The target is a SEC-C domain-containing protein from Bacillota, possibly just one domain of it.

Target sequence: MAIYNDWQNLVENLTEEQSDYFRREYYDKEEALYKVVLGMYPKPLEGRFDQLCDEYDFEPVMFCGFIDGINSSLKTPYEMKKIRINSRLKFELDYEALYYNMLEAKADWLYNLPEWDAILSSEQRRAIVRKRNEEKRAVSTKIDRNAPCPCGSGKKYKKCCGANV

Starting nanobody, numbered sequentially along the chain: QVQLQESGGGLVQAGGSLRLSCAVSGSVSRIIAMGWYRQAPGKQREFVASITSRGNIKYRDSVKGRFTISRDNAKNTVYLQMNSLKPEDTAVYYCNARDYRGAPGFRIEVYWGQGTQVTVSS

Co-folded model of the target and the binder:
Amino acid sequence: MAIYNDWQNLVENLTEEQSDYFRREYYDKEEALYKVVLGMYPKPLEGRFDQLCDEYDFEPVMFCGFIDGINSSLKTPYEMKKIRINSRLKFELDYEALYYNMLEAKADWLYNLPEWDAILSSEQRRAIVRKRNEEKRAVSTKIDRNAPCPCGSGKKYKKCCGANV
Amino acid sequence: QVQLQESGGGLVQAGGSLRLSCAVSGSVSRIIAMGWYRQAPGKQREFVASITSRGNIKYRDSVKGRFTISRDNAKNTVYLQMNSLKPEDTAVYYCNARDYRGAPGFRIEVYWGQGTQVTVSS
Repeated sequence: MAIYNDWQNLVENLTEEQSDYFRREYYDKEEALYKVVLGMYPKPLEGRFDQLCDEYDFEPVMFCGFIDGINSSLKTPYEMKKIRINSRLKFELDYEALYYNMLEAKADWLYNLPEWDAILSSEQRRAIVRKRNEEKRAVSTKIDRNAPCPCGSGKKYKKCCGANV
Repeated sequence: QVQLQESGGGLVQAGGSLRLSCAVSGSVSRIIAMGWYRQAPGKQREFVASITSRGNIKYRDSVKGRFTISRDNAKNTVYLQMNSLKPEDTAVYYCNARDYRGAPGFRIEVYWGQGTQVTVSS
């Protein structure tokens, strides 16, 4: 059985209150591991799944969650359902993508880590912030799908001129 | 951008039935739960029913046995079959969806629909 299924089941069954408590505990472990990952720049963190769990004090289910979170920032993402306790992992990162993904997740405890200073200059980080802000501005200038259609039909945009958007 | 669209509300006589639908559209990652809430005039919004993507179901006690929640994962759609309707079931019914996104600092986004009116006449 895939460890990823256990992670998905854990997340699906959290109550709103349990979610806040669990996120705080998870965030502490996640932050500590990101400090290690960034501090090793440019060398990738690597090892067996179970050995990394032991070394960095992660339960296997939570470590699978960490991999799921960093996956879109890896040069070659893993197929999460194929990860096993004895899988060999190597976290070869696209660091600009990682920084961008931390911004998208609003993970200020991660994108403000001082370990970033040795990886991306202040200018590079500001450029990524500007790029994200420009992309968000372009999305926000699109017509609200629920707003009245600008053609004057009286229909919502999504049911008129925007039906296939 | 994610949107939820409720449908199936309307006017029905006491003892009658309605079936609500809620479809999720837009850029979602993984809908892990969907549910129904309702709000009558002058009252606080209250939980009605929920279903997770793995099929775990919860109901408000006052609707248990009369309402049935179900889902179609392929369509990201949740349904609420409401039987034996009573005037006290009159409310605006809202659906919500919880969307899990794998990310640094993982996120669960919660989206709400605009609501559909259910009116039960005596």

All structures and binding effects here are a model's predictions, and none was measured.

## Trial 1: I32R and A103F

The verdict on I32R with A103F was a predicted loss. The binder's I32, in CDR1, had rested against target V11 and E12, while A103, in CDR3, only grazed target E30, D68, G69 and A105. The mutant could not be placed reliably. Both new side chains are larger, so crowding may have been the problem.

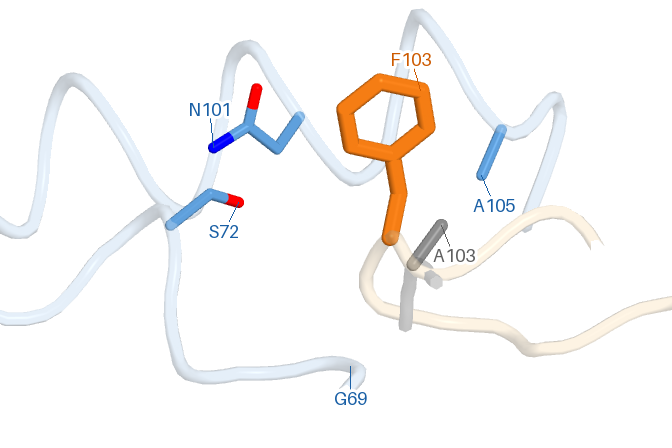
A103F, with the old side chain in gray, the new one in orange, and target G69, S72, N101 and A105 in blue. Each close-up shows one of several predicted models, with close polar atoms joined by dashes; some don't hold up in repeat predictions, and the text doesn't count them.

## Trial 2: G102P, G105Q and V110D

With the parent as the baseline, G102P, G105Q and V110D together raised predicted affinity. In CDR3, G102 had only brushed the target, whereas P102 lay against target D68 and made a backbone hydrogen bond with G69. Q105 kept a hydrogen bond to target E30 and added contact with Y27 and W109. Position 110 made no lasting contact before or after.

Replacing flexible glycines may have steadied the loop while filling space, though no single mutation can take the credit. This design became the parent.

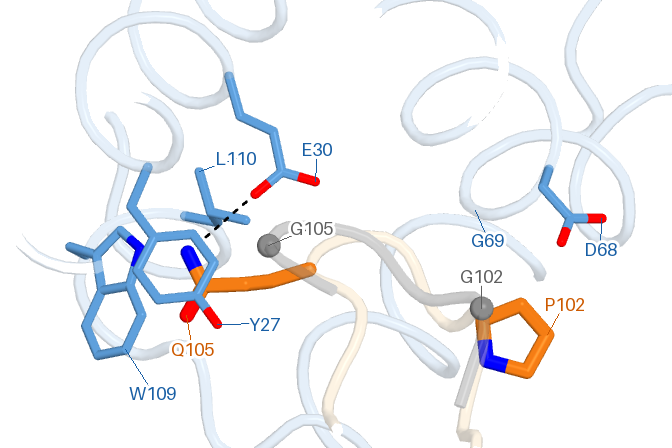
G105Q and G102P, with target Y27, E30, D68, G69, W109 and L110.

## Trial 3: Y100L and R107Y

In this model, Y100L with R107Y appeared to leave the nanobody much worse at binding. The parent's Y100, in CDR3, hydrogen-bonded to target W7 and D68 and sat against both, as well as V11. Its R107 only skimmed target E104, A105 and K106. No trustworthy complex emerged for the mutant. Losing the well-connected tyrosine seemed the likelier cause.

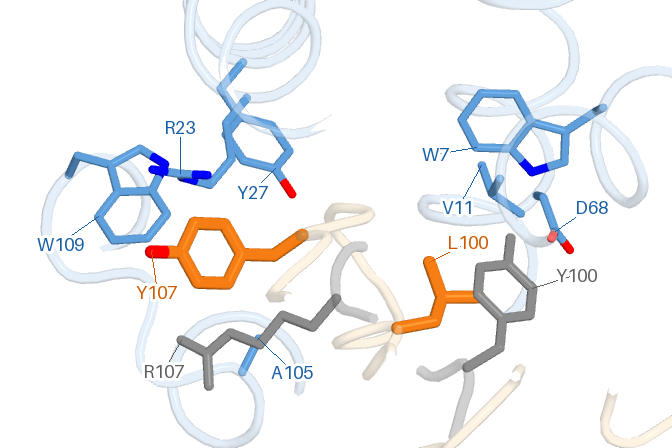
R107Y and Y100L, with target W7, V11, R23, Y27, D68, A105 and W109.

## Trial 4: Y100F and P104S

Y100F with P104S came out as a large predicted loss. Lacking tyrosine's hydroxyl, F100 made no hydrogen bonds and kept only its contact with target D68. Farther along CDR3, P104 had nestled against target Y34, N101 and M102, but the small, polar serine just grazed E30 and N101. The binder shifted, and its P102 lost hold of target D68 and G69. Either mutation could have loosened the loop.

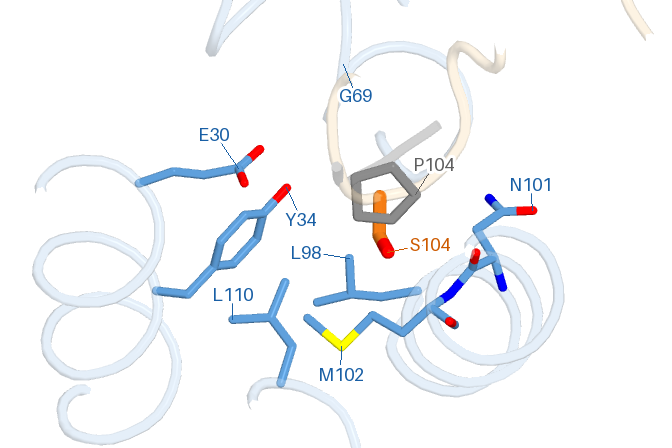
P104S, with target E30, Y34, G69, L98, N101, M102 and L110.

## Trial 5: S53H, Y100K and Q105L

Relative to the parent, S53H, Y100K and Q105L lowered predicted affinity. In CDR2, H53 hydrogen-bonded to target E12, which serine had hardly reached. K100 formed a salt bridge with target D68 but gave up W7 and V11. L105 traded target Y27 and E30 for A107 and L110, keeping W109.

The binder moved, and P102 again lost its contacts. The new polar interactions apparently did not make up for what was surrendered.

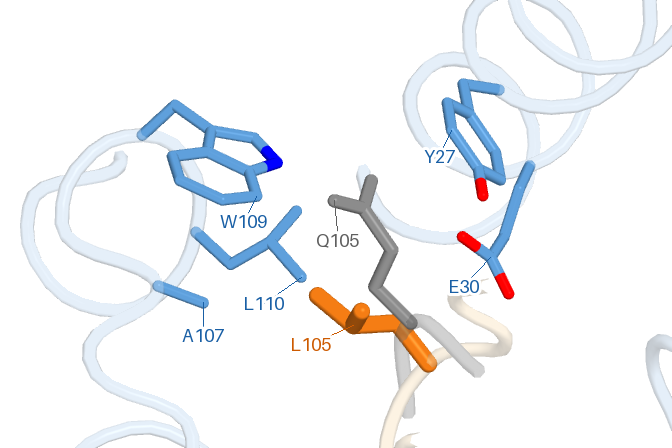
Q105L, with target Y27, E30, A107, W109 and L110.

## Trial 6: P104Q

P104Q appeared to leave the modelled binding about where it was. Glutamine kept proline's contacts with target Y34 and M102, exchanged N101 for L110, and added a hydrogen bond to Y34. The site evidently had room for a longer side chain, but the extra bond brought no clear benefit, and the parent kept its proline.

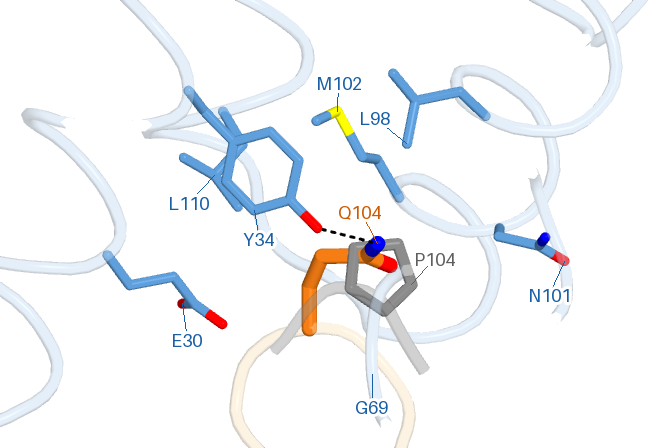
P104Q, with target E30, Y34, G69, L98, N101, M102 and L110.

## Trial 7: I32V

The verdict on I32V was a predicted gain. Isoleucine had touched target V11 and E12, while valine, one carbon smaller, touched only E12. The binder's P102 also lost its backbone bond to target G69. These losses do not explain the improvement, although a smaller side chain may have let CDR1 sit more comfortably against the target helix. V32 was carried forward.

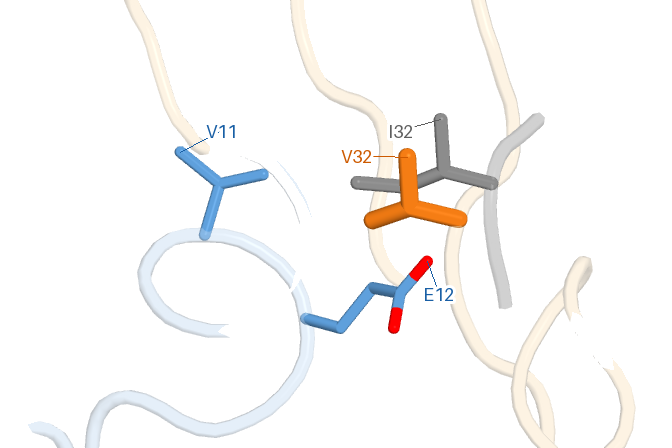
I32V, with target V11 and E12.

## Trial 8: R30K and R98Q

Against the new parent, R30K with R98Q sharply lowered predicted affinity. R30, in CDR1, had hydrogen-bonded to target Y4 and formed a salt bridge with D68. Lysine kept the charge but only brushed Q8 and E12. R98, in CDR3, had bonded to the backbone of target V11 and L14, whereas glutamine found no stable partner. The binder's R54 also lost its salt bridge to target E12.

Arginine's broad, forked tip can donate hydrogen bonds in several directions, which neither replacement seemed able to reproduce.

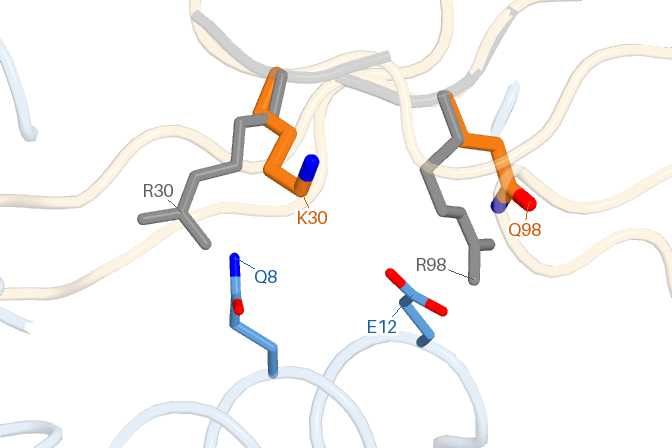
R98Q and R30K, with target Q8 and E12 and the old binder laid onto the new pose.

## Trial 9: T52H, R54L and Q105L

In the model, T52H, R54L and Q105L left a much weaker binder. In CDR2, H52 leaned on target E12 as threonine had. L54 stayed against target Q8, N9 and E12 but lacked arginine's hydrogen bond to N9 and salt bridge to E12. L105 kept target Y27 and W109 while losing the backbone bond to E30. Covering a polar patch with leucine, without satisfying its polar groups, was a plausible part of the cost.

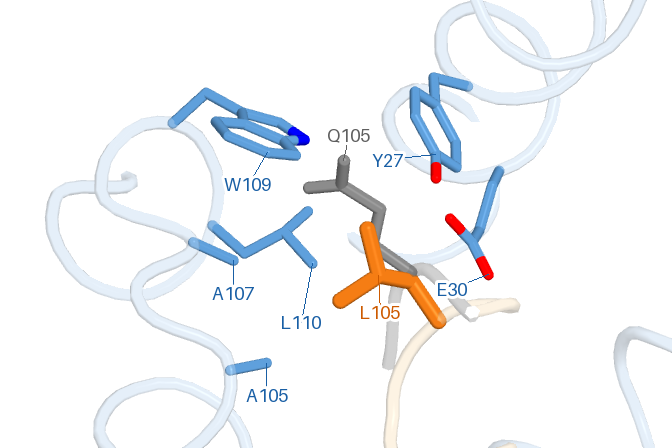
Q105L, with target Y27, E30, A105, A107, W109 and L110.

## Trial 10: V32K and R98Q

V32K with R98Q registered as a large predicted loss. Despite its positive charge, K32 did not pair with target E12 and lost the contact valine had made there. Q98 gave up the bonds to the target backbone and merely grazed S19. The binder shifted, pulling its R30 away from target Y4 and D68. R98Q had now appeared in two steep declines, though never alone.

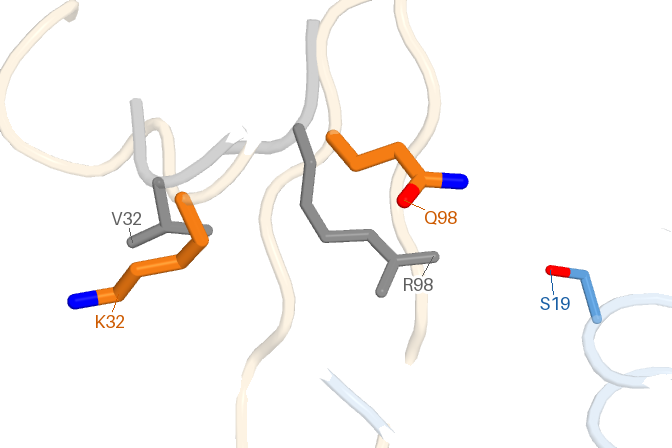
R98Q and V32K, with target S19 and the old binder laid onto the new pose.

## Trial 11: V32H and P104Y

Compared with the parent, V32H with P104Y greatly reduced predicted affinity. Rings replaced the compact valine beside target E12 and the proline beside target Y34, N101 and M102, and the model could not settle on a binding arrangement. Position 32 was the more suspect, since arginine and lysine there had also accompanied losses, while 104 had accepted a longer residue.

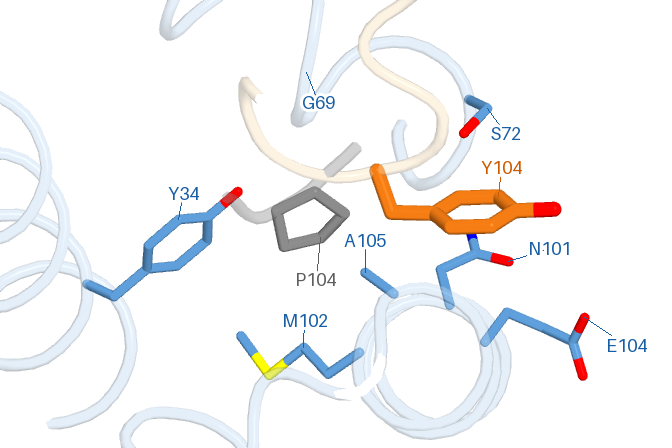
P104Y, with target Y34, G69, S72, N101, M102, E104 and A105.

## Trial 12: R30L and P102K

R30L with P102K appeared to make the modelled binding far worse. L30 lost arginine's links to target Y4 and D68 and made no others. K102 kept proline's contact with D68 and added a salt bridge to it. Supplying that charge from another position was not enough, perhaps because the Y4 bond or proline's stiffness also mattered.

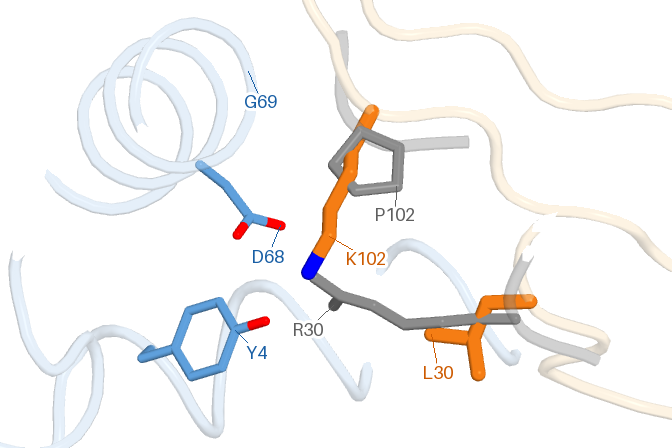
P102K and R30L, with target Y4, D68 and G69.

## Trial 13: Y100L

The verdict on Y100L alone was a large predicted loss. With tyrosine's hydrogen bonds to target W7 and D68 gone, along with its ring against W7 and V11, no dependable complex was found. This mutation was therefore enough to upset the interface by itself. Together with the phenylalanine and lysine variants, it suggested that the site needs both the ring and the hydroxyl.

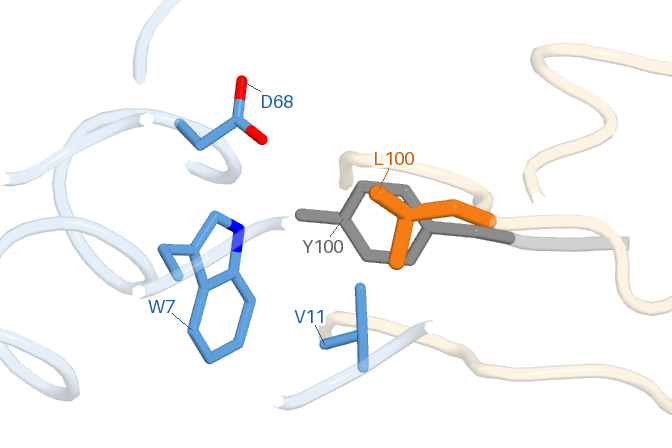
Y100L, with target W7, V11 and D68.

## Trial 14: V28F and P104Y

Taking the parent as the baseline, V28F with P104Y raised predicted affinity. Y104 kept proline's contacts with target Y34, N101 and M102 and extended to L98, A105, A107 and L110, a largely hydrophobic pocket well suited to an aromatic ring. Position 28, in CDR1, had no consistent target contact as either residue.

The tyrosine was the more obvious contributor, although F28 could have acted indirectly. The result also cast further suspicion on V32H in trial 11. Both mutations joined the parent.

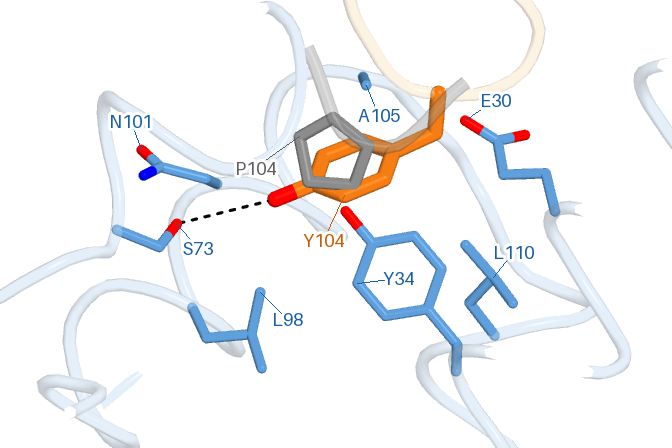
P104Y, with target E30, Y34, S73, L98, N101, A105 and L110.

## Trial 15: R98L, F106I and R107V

In this model, R98L, F106I and R107V made the nanobody far worse at binding. The parent's R98 bonded to the backbone of target V11, E12 and L14, which a leucine side chain cannot do. F106 lay among target W7, L14, R23, Y26 and Y27, while R107 had no regular partner. The mutant's placement was too uncertain to read, but the first two mutations had the most to disrupt.

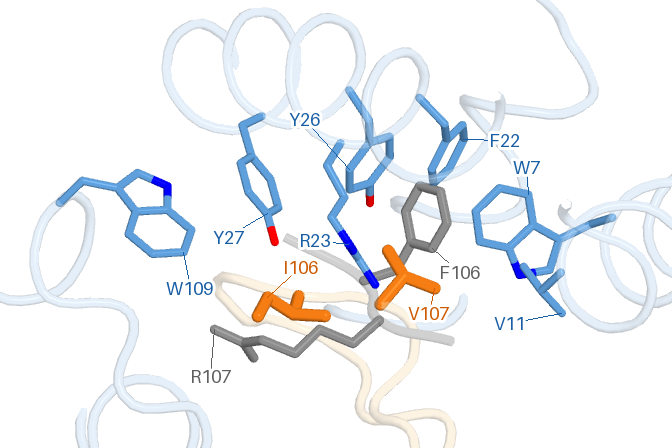
F106I and R107V, with target W7, V11, F22, R23, Y26, Y27 and W109.

## Trial 16: Y104P, Q105G and F106P

Y104P, Q105G and F106P together came out roughly neutral for predicted binding. P104 drew back to target Y34, N101 and M102. G105 lost target Y27 and W109, and P106 retained only Y26 and Y27. The backbone bonds from binder 105 to target E30 and from 106 to Y27 both survived.

The shrunken contacts do not explain the tie. Possibly the prolines held the loop in a shape that offset the lost surface. The parent was retained.

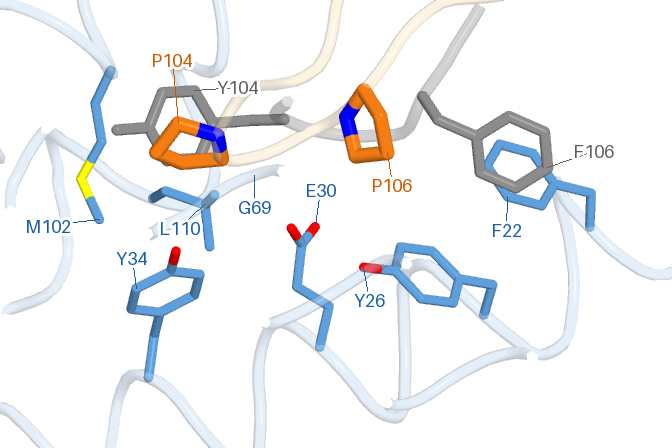
Y104P and F106P, with target F22, Y26, E30, Y34, G69, M102 and L110.

## What this target wants

The best design came from trial 14 and carried V28F, I32V, G102P, P104Y, G105Q and V110D. Its predicted binding was far better than the starting nanobody's, with a confidently modelled interface.

Final sequence: QVQLQESGGGLVQAGGSLRLSCAVSGSFSRIVAMGWYRQAPGKQREFVASITSRGNIKYRDSVKGRFTISRDNAKNTVYLQMNSLKPEDTAVYYCNARDYRPAYQFRIEDYWGQGTQVTVSS

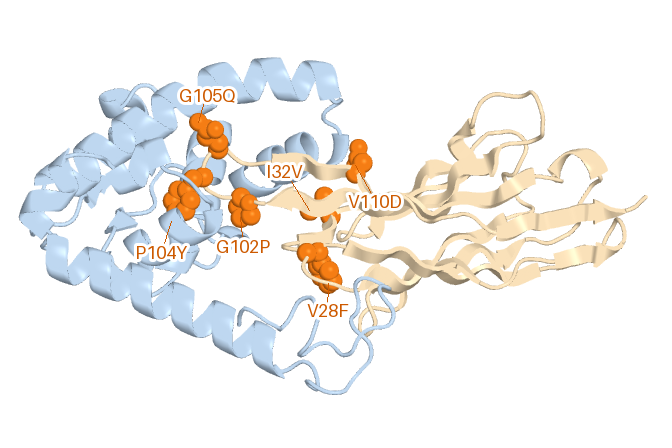
The final complex, with the target in pale blue, the binder in pale orange, and side chains that differ from the start as orange spheres.

The predictions most clearly favor tyrosine at binder position 100, meeting target W7, V11 and D68. They also favor arginines at 30 for target Y4 and D68, at 54 for N9 and E12, and at 98 for the backbone of V11, E12 and L14, although those were only changed alongside other mutations. Position 32 did best as a small valine beside target E12.

Along CDR3, the model favors proline at 102 against target D68, tyrosine at 104 in the pocket around Y34 and M102, glutamine at 105 against Y27 and W109, and phenylalanine at 106 near W7 and Y26. Positions 104 to 106 were negotiable, since a proline-rich alternative with the same backbone bonds did about as well. F28 and D110 have no demonstrated role.

The predictions argue against long or bulky residues at 32, against replacing Y100 or the interface arginines, and against counting on a new salt bridge to repay the loss of a residue that held several parts of the target together.